The surface this binder covers on bacterial ribosome-binding factor A is a stretch of helix with neighbouring loops and a short helical turn, where nonpolar side chains lie among charged ones. The binder, an 80-residue miniprotein, meets it with its third and fourth helices.

Target: MKTVSKERLQSLIQEKLALIIEKEMNDNALHRISITDVILSGDERTAKVYYDMYGDELAMEAVHIKLEKLKGYIRNKLGKTMKIRRLPDIIFERDTRMEMEEKIEKIIHGDDNGQQLDS

Starting binder: MASKEVKEALREILKTGRKHVDDPEELYKALKKHRPVFKDEKEEAAYEALLSLANDAVKYDDKEDVKLVISLIERLYLSQ

Predicted structure:
């Protein structure tokens, strides 16, 4: 019962985490986040869970603190829901990839003549 | 980082938190009592996050969460 592809496992973890946060964490601050991606390590022992939210630095740090305090609880709930023998450890990380993509896009579009001065 | 109303609220919360570092209920009460009218969603999100941490501190009688809330406010308030 453990022959699930990495991609399917990542999607399943993302779906179940979102449900746990929404239904088990009845908290206005946590309801402001979205789980944007789950990336498993090569050995599948660790799952990096990307989340996004809008807020200032204080809001973001407070939510991170809360997720860190709750990650053991969240992992236990995930294990009960998924019924797999080896659940990965959870690492929460704020998703800055969209911010980074926007920066790169502006660099590429704002530099139509190329980055190099010589051609 | 915050409007004058939010900064004044945070100052009162720090005052209460420092006086009652062993009492999560007092921190929570201060946050509820001094809640300002928000003009900015980011300010509201920050305040709700502080309320969330304080609520947990009360639920679990976790005095360390009181210190965390105080530290968070001090660091970000002082940087303004």
């Amino acid at each position: 019962m453990k022959t699930v592809s990495k991609e399917r496992l990542q999607s399943l973890i993302q779906e179940k985490l979102a449900l746990i946060i929404e239904k088990e964490m009845n908290d206005n601050a946590l309801h402001r986040i979205s789980i944007t991606d789950v990336i498993l390590s090569g050995d599948e022992r660790t799952a990096k869970v990307y989340y996004d939210m809008y807020g200032d630095e204080l809001a973001m740090e407070a939510v991170h603190i809360k997720l860190e305090k709750l990650k053991g609880y969240i992992r236990n709930k995930l294990g009960k829901t998924m019924k797999i023998r080896r659940l990965p450890d959870i690492i929460f990380e704020r998703d800055t990839r969209m911010e980074m993509e926007e920066k790169i896009e502006k660099i590429i579009h704002g530099d139509d003549n190329g980055q190099q001065l010589d051609s | 980082m915050a409007s004058k109303e939010v900064k004044e609220a945070l100052r009162e919360i720090l005052k209460t938190g420092r006086k009652h570092v062993d009492d999560p209920e007092e921190l929570y009460k201060a946050l509820k009592k001094h809640r300002p009218v928000f003009k900015d969603e980011k300010e509201e999100a920050a305040y709700e996050a502080l309320l969330s941490l304080a609520n947990d501190a009360v639920k679990y009688d976790d005095k360390e969460d009181v210190k965390l809330v105080i530290s968070l406010i001090e660091r970000l308030y002082l940087s303004q």

All structures here are models, and every verdict on binding is computed rather than measured. Each mutant is compared with its parent, the best design up to that point.

Is the D65R mutant predicted to bind the target worse than the parent?

Prediction: Yes, it is worse. The binder's Asp65, in helix 4, rests against the target's Lys69 and forms a salt bridge with it. Arginine puts a positive charge beside that lysine, probably turning attraction into repulsion, and the mutant has no reliable bound model.

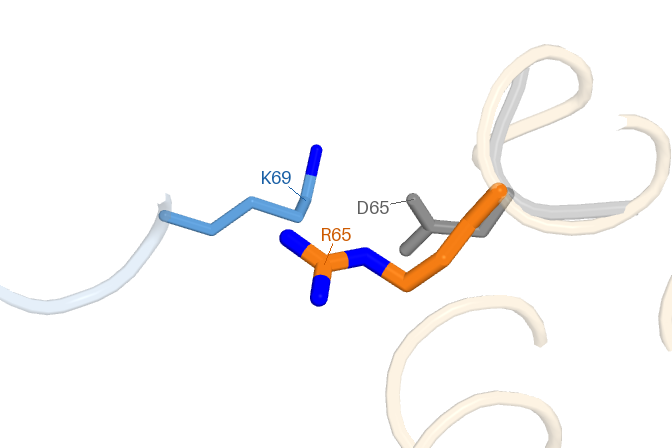
D65R laid onto the parent's pose near the target's Lys69, with the old side chain gray, the new one orange and target residues blue. Each close-up shows one of several predicted models, with close polar atoms joined by dashes; a bond that most other predictions lack is treated as absent in the text.

What happens to predicted affinity when A46G/A49R is introduced?

Prediction: It falls sharply. In the binder's helix 3, Ala46 sits against the target's Leu58 and Ala59, while Ala49 grazes Ala29, Ala59 and Ala62. Glycine removes a packing methyl group and loosens helices, and arginine may be too large for so close an approach. Either could explain why no dependable pose emerges.

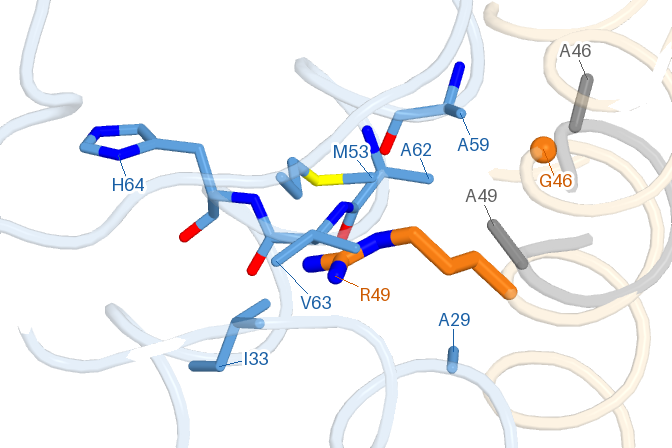
A46G/A49R laid onto the parent's pose, near the target's Ala29, Ala59 and Ala62.

Suppose D62G/L72G were introduced. What would happen to binding?

Prediction: It would probably weaken greatly. The binder's Asp62, in a loop, pairs with the target's Lys69, and its Leu72, in helix 4, lies against Leu58, Glu61 and Ala62. Glycines remove both the charge and the nonpolar bulk. The docking becomes uncertain, and the two losses cannot be weighed separately.

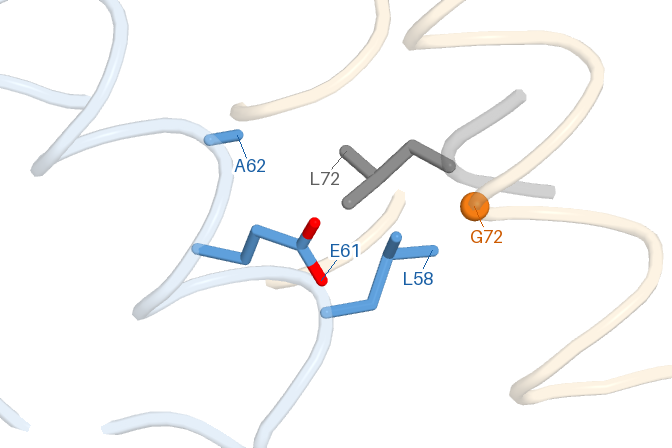
The L72G change, with the target's Leu58, Glu61 and Ala62.

Is M1Y an expected gain or loss for binding?

Prediction: Seemingly neither; it is a wash. Neither methionine nor tyrosine at the binder's first position keeps a lasting hold on the target, so the ring appears to add nothing. The parent stays.

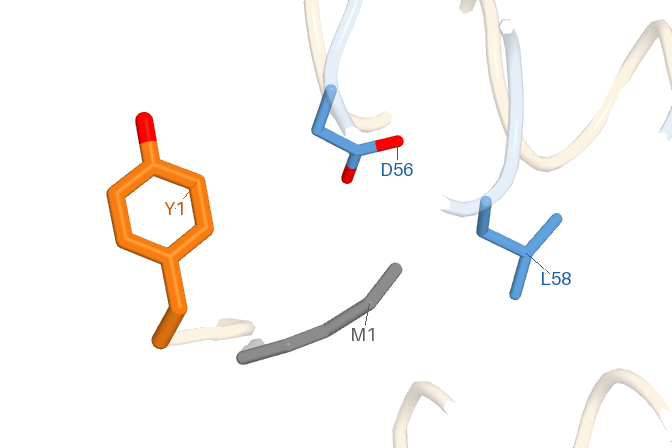
M1Y, shown with the target's Asp56 and Leu58.

Does A46Y bind worse than the parent in the model?

Prediction: Yes, far worse. The binder's Ala46 nestles against the target's Leu58 and Ala59, and tyrosine there leaves no trustworthy pose. Because this change comes alone, it suggests that the helices approach too closely here to admit a ring.

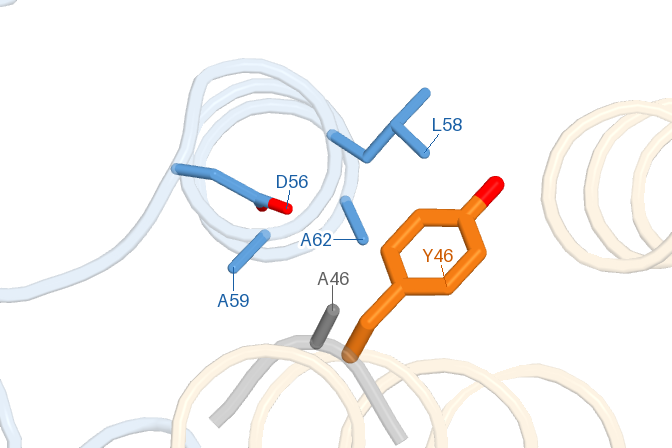
A46Y, with the target's Asp56, Leu58, Ala59 and Ala62.

How does computed affinity respond to A46P/A49V?

Prediction: It falls. The two binder alanines that face the target's Leu58, Ala59 and Ala62 are replaced again, and the complex cannot be placed with confidence. Proline interrupts a helix's backbone hydrogen bonding, while branched valine is wider than alanine and less suited to helices. Either may disturb the fit of helix 3.

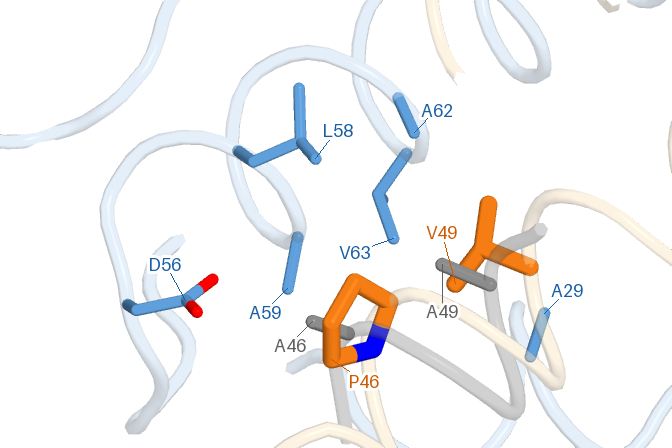
A46P/A49V, near the target's Ala29, Leu58, Ala59 and Ala62.

If the binder carried L50E/S52I, what would become of its binding?

Prediction: It would probably be much weaker. In the binder's helix 3, Leu50 touches the target's Leu58, and Ser52 hydrogen-bonds to Asp27 and Lys66. The mutant puts a charge at the nonpolar contact and a hydrocarbon at the polar one. Both are plausible reasons why it finds no convincing pose.

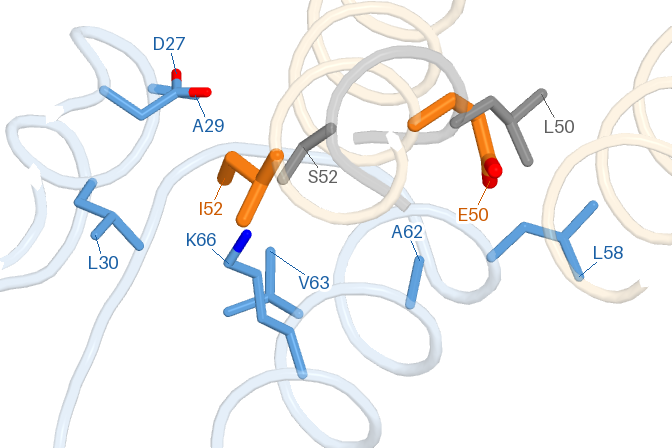
L50E/S52I, with the target's Asp27, Leu58, Ala62 and Lys66.

Would you expect S52H/L68F to be a gain or a loss for binding?

Prediction: Seemingly a large loss. Histidine can form hydrogen bonds, but it may not fit where the binder's small Ser52 reaches the target's Asp27 and Lys66. Phenylalanine also enlarges the binder's Leu68, which leans on the target's Ile65 from helix 4. With the bound arrangement unresolved, neither change can be singled out.

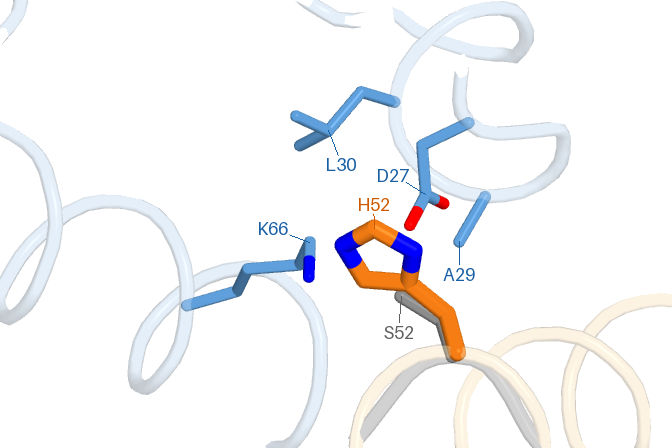
The S52H change laid onto the parent's pose, near the target's Asp27 and Lys66.

Is A45R modelled as a poorer binder than the parent?

Prediction: Yes, it is poorer. The binder's Ala45, in helix 3, lies against the target's Arg32, and the mutant lacks a reliable pose. A long, charged side chain may be hard to accommodate at this packing contact, and facing another arginine could add repulsion.

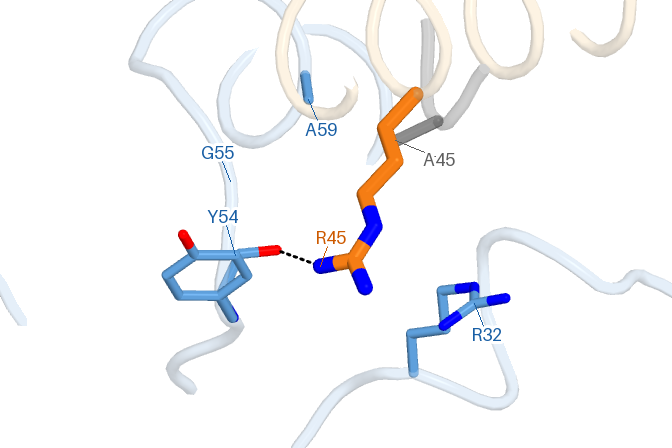
A45R, with the target's Arg32, Tyr54, Gly55 and Ala59.

What does L50F do to predicted affinity?

Prediction: Affinity rises. Where the binder's Leu50 meets the target's Leu58, Phe50 keeps that contact and also reaches Ala62. The larger ring probably covers this nonpolar patch more fully.

Nearby, the binder's Ala49 now settles against the target's Ala62, Leu53 against Ile65, and Asp56 against Lys66, although Leu72 loses touch with Glu61. This suggests that helix 3 seats more snugly. The L50F mutant becomes the parent.

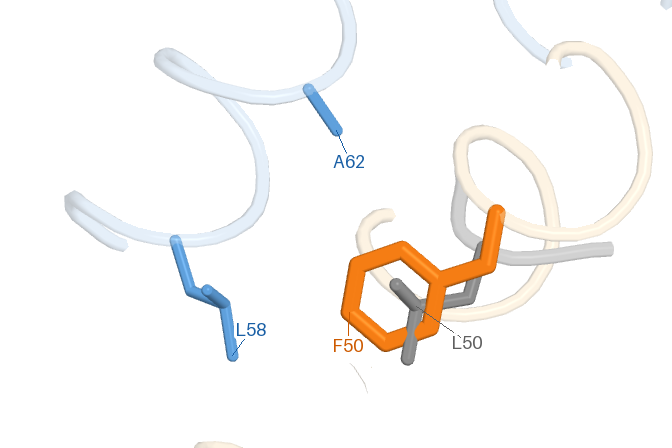
L50F, with the target's Leu58 and Ala62.

Suppose M1P/A45E were introduced. How would binding fare?

Prediction: It would probably weaken a great deal. The binder's Met1 has no stable contact, whereas Ala45 rests on the target's Arg32. Glutamate might seem a natural partner for arginine, yet no credible pose results. As arginine also fares poorly at position 45, the spot may disfavor long charged side chains of either sign, though a role for the proline is not excluded.

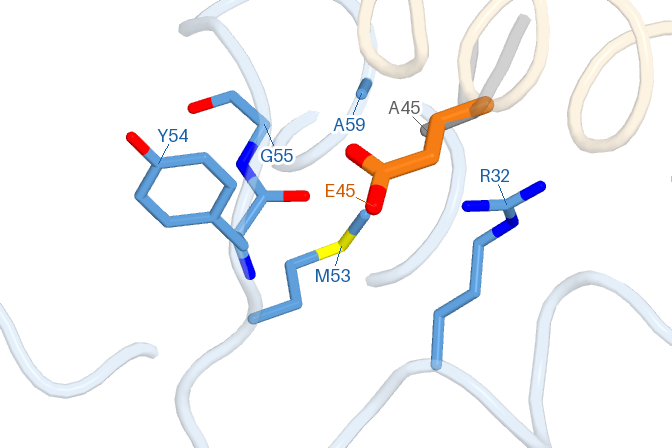
The A45E change laid onto the parent's pose, near the target's Arg32, Tyr54 and Ala59.

Does F50I/D56Q look like a gain or a loss for modelled binding?

Prediction: Seemingly a loss. At binder position 50, isoleucine only brushes the target's Ala62, giving up the ring's packing with Leu58 and Ala62. Further along helix 3, Gln56 trades aspartate's salt bridge to the target's Lys66 for a hydrogen bond and touches Leu70. The binder's Ser52 gains a backbone hydrogen bond to Lys66. This mutant alone cannot show which change is costly.

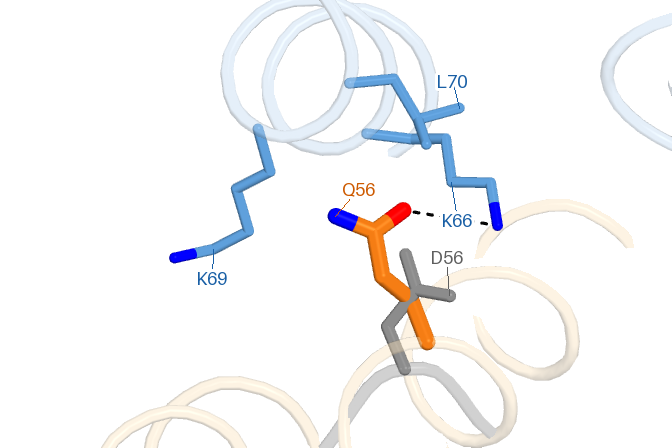
The D56Q change within F50I/D56Q, with the target's Lys66, Lys69 and Leu70.

Is D56Q on its own predicted to bind worse than the parent?

Prediction: Yes, much worse. The binder's Gln56 again hydrogen-bonds to the target's Lys66 and touches Leu70, and Ser52 again adds its backbone bond. These neutral contacts apparently cannot replace the salt bridge. D56Q is thus enough to explain the previous result, which cannot be pinned on F50I. The contacts do not explain why the double mutant suffers less.

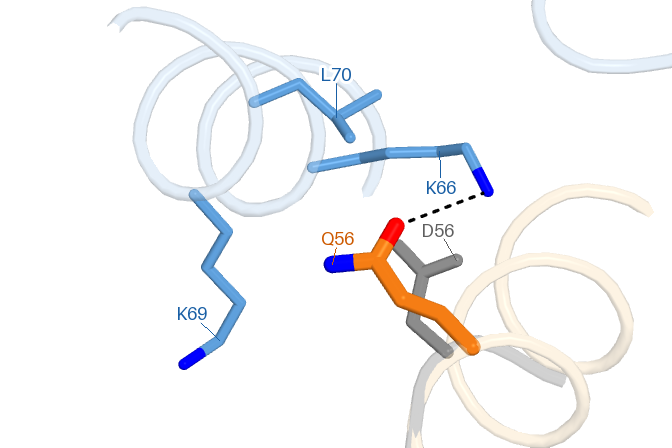
D56Q alone, with the target's Lys66, Lys69 and Leu70.

What happens to computed affinity with L53E/R75Y?

Prediction: It drops steeply. The binder's Leu53, in helix 3, fits among the target's Ala62, Ile65 and Lys66. Its Arg75, in helix 4, touches Leu58 and forms a salt bridge with Glu61. Glutamate would bring charge into a largely nonpolar contact, and tyrosine cannot keep the ion pair. One or both may account for the lack of a well-defined complex.

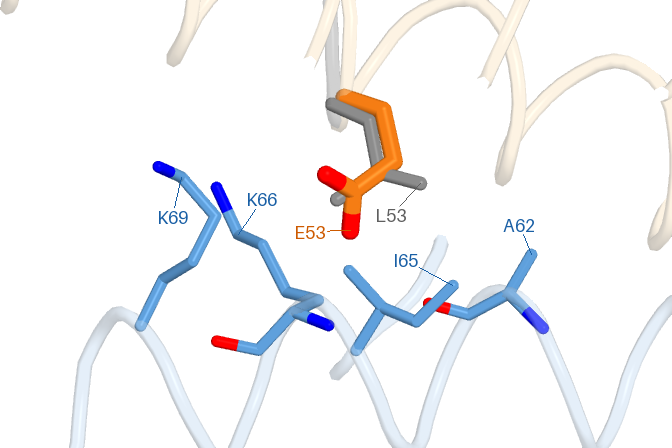
The L53E change laid onto the parent's pose, near the target's Ala62, Ile65 and Lys66.

Were K42G/L72N introduced, what would binding do?

Prediction: It would probably weaken severely. The binder's Lys42, early in helix 3, lies along the target's loop at Tyr54, Gly55 and Asp56, while Leu72 covers Leu58 and Ala62. Glycine removes the first side chain, and asparagine makes the second shorter and polar. The pose becomes unreliable, plausibly through lost packing, though neither change is tested alone.

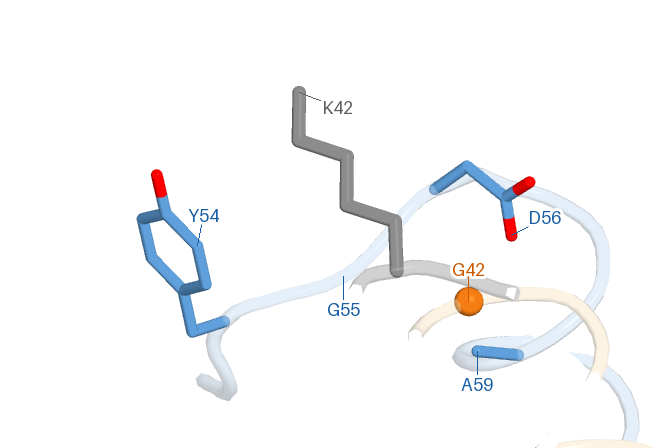
The K42G change, with the target's Tyr54, Gly55 and Asp56.

Should A45I/N55R be expected to bring a gain or a loss in binding?

Prediction: Seemingly a gain. The binder's Ile45 keeps alanine's contact with the target's Arg32 and extends to Tyr54, offering an uncharged surface to the arginine's stem and the aromatic ring. Also in helix 3, Asn55 has no lasting partner, but Arg55 forms a salt bridge with the target's Asp27.

The binder's Leu72 regains the target's Glu61, while Ala49 and Asp56 lose their packing with Ala62 and Lys66, respectively. Either change, or both, may supply the benefit. This mutant becomes the parent, retaining Phe50.

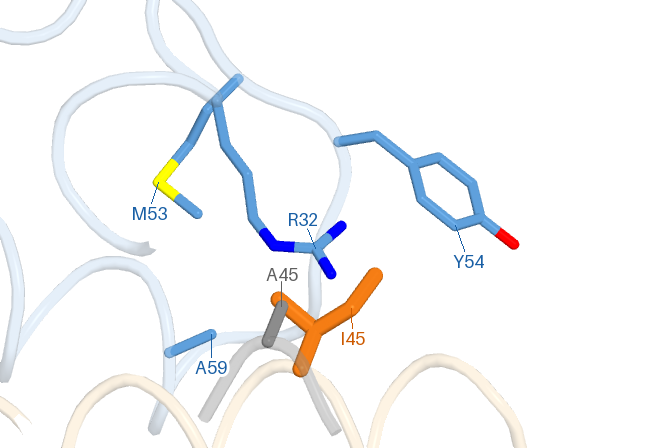
The A45I change, with the target's Arg32, Met53, Tyr54 and Ala59.

Is S52Q/D56Q a worse binder than the parent, as modelled?

Prediction: Yes, far worse. The binder's Ser52 hydrogen-bonds to the target's Asp27 and Lys66, and its Asp56 pairs with Lys66 while sitting near the like-charged Asp27. Glutamine at 56 would ease that repulsion but forfeit the salt bridge, and glutamine at 52 may be too long. No dependable pose remains. D56Q is already costly in the earlier parent, so the share of S52Q is unknown.

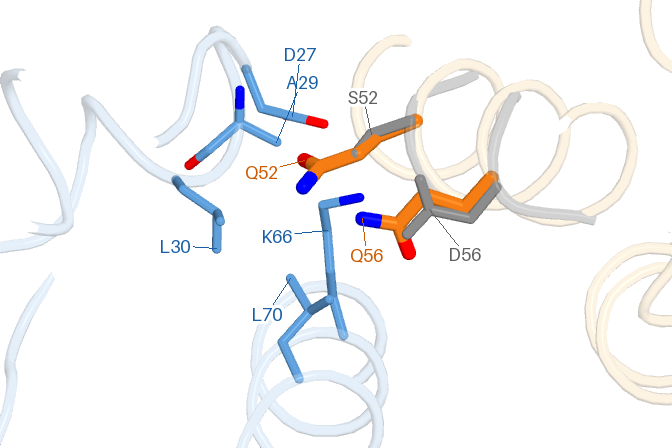
S52Q/D56Q laid onto the parent's pose, near the target's Asp27, Lys66 and Leu70.

The best design overall carries A45I/L50F/N55R. It is predicted to bind far better than the starting binder, and its interface is modelled with confidence.

Final binder: MASKEVKEALREILKTGRKHVDDPEELYKALKKHRPVFKDEKEEIAYEAFLSLARDAVKYDDKEDVKLVISLIERLYLSQ

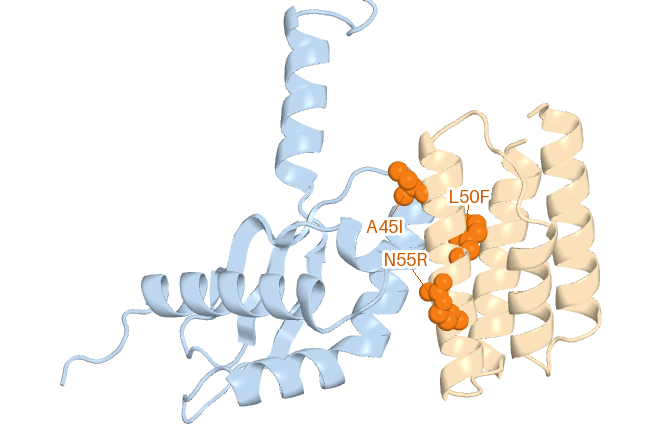
The whole final complex, with the target pale blue, the binder pale orange and the side chains that differ from the start as orange spheres.

What, then, does this target want from a binder?

The predictions favor nonpolar cover for the target's Leu58, Ala59, Ala62 and Ile65. On the binder, that means a small alanine at 46, phenylalanine at 50, and leucines at 53 and 72, with Leu76 also touching the target's Leu58. Isoleucine at 45 suits the target's Arg32 and Tyr54, and the binder's Glu41 and Lys42 lie along the adjoining loop.

Around this core they favor complementary charges. The binder's Asp56 meets the target's Lys66, Asp62 and Asp65 meet Lys69, Arg55 meets Asp27, and Arg75 meets Glu61. A small polar serine at 52 links the target's Asp27 and Lys66.

Single changes give the clearest evidence: the models prefer phenylalanine to leucine at binder position 50, and disfavor a ring at 46, arginine at 45 or 65, and neutral glutamine at 56. Paired changes suggest, less firmly, avoiding glycine or proline at helical contacts, larger side chains at 49 and 52, glutamate at 45, and charged or polar replacements at 50, 53 and 72.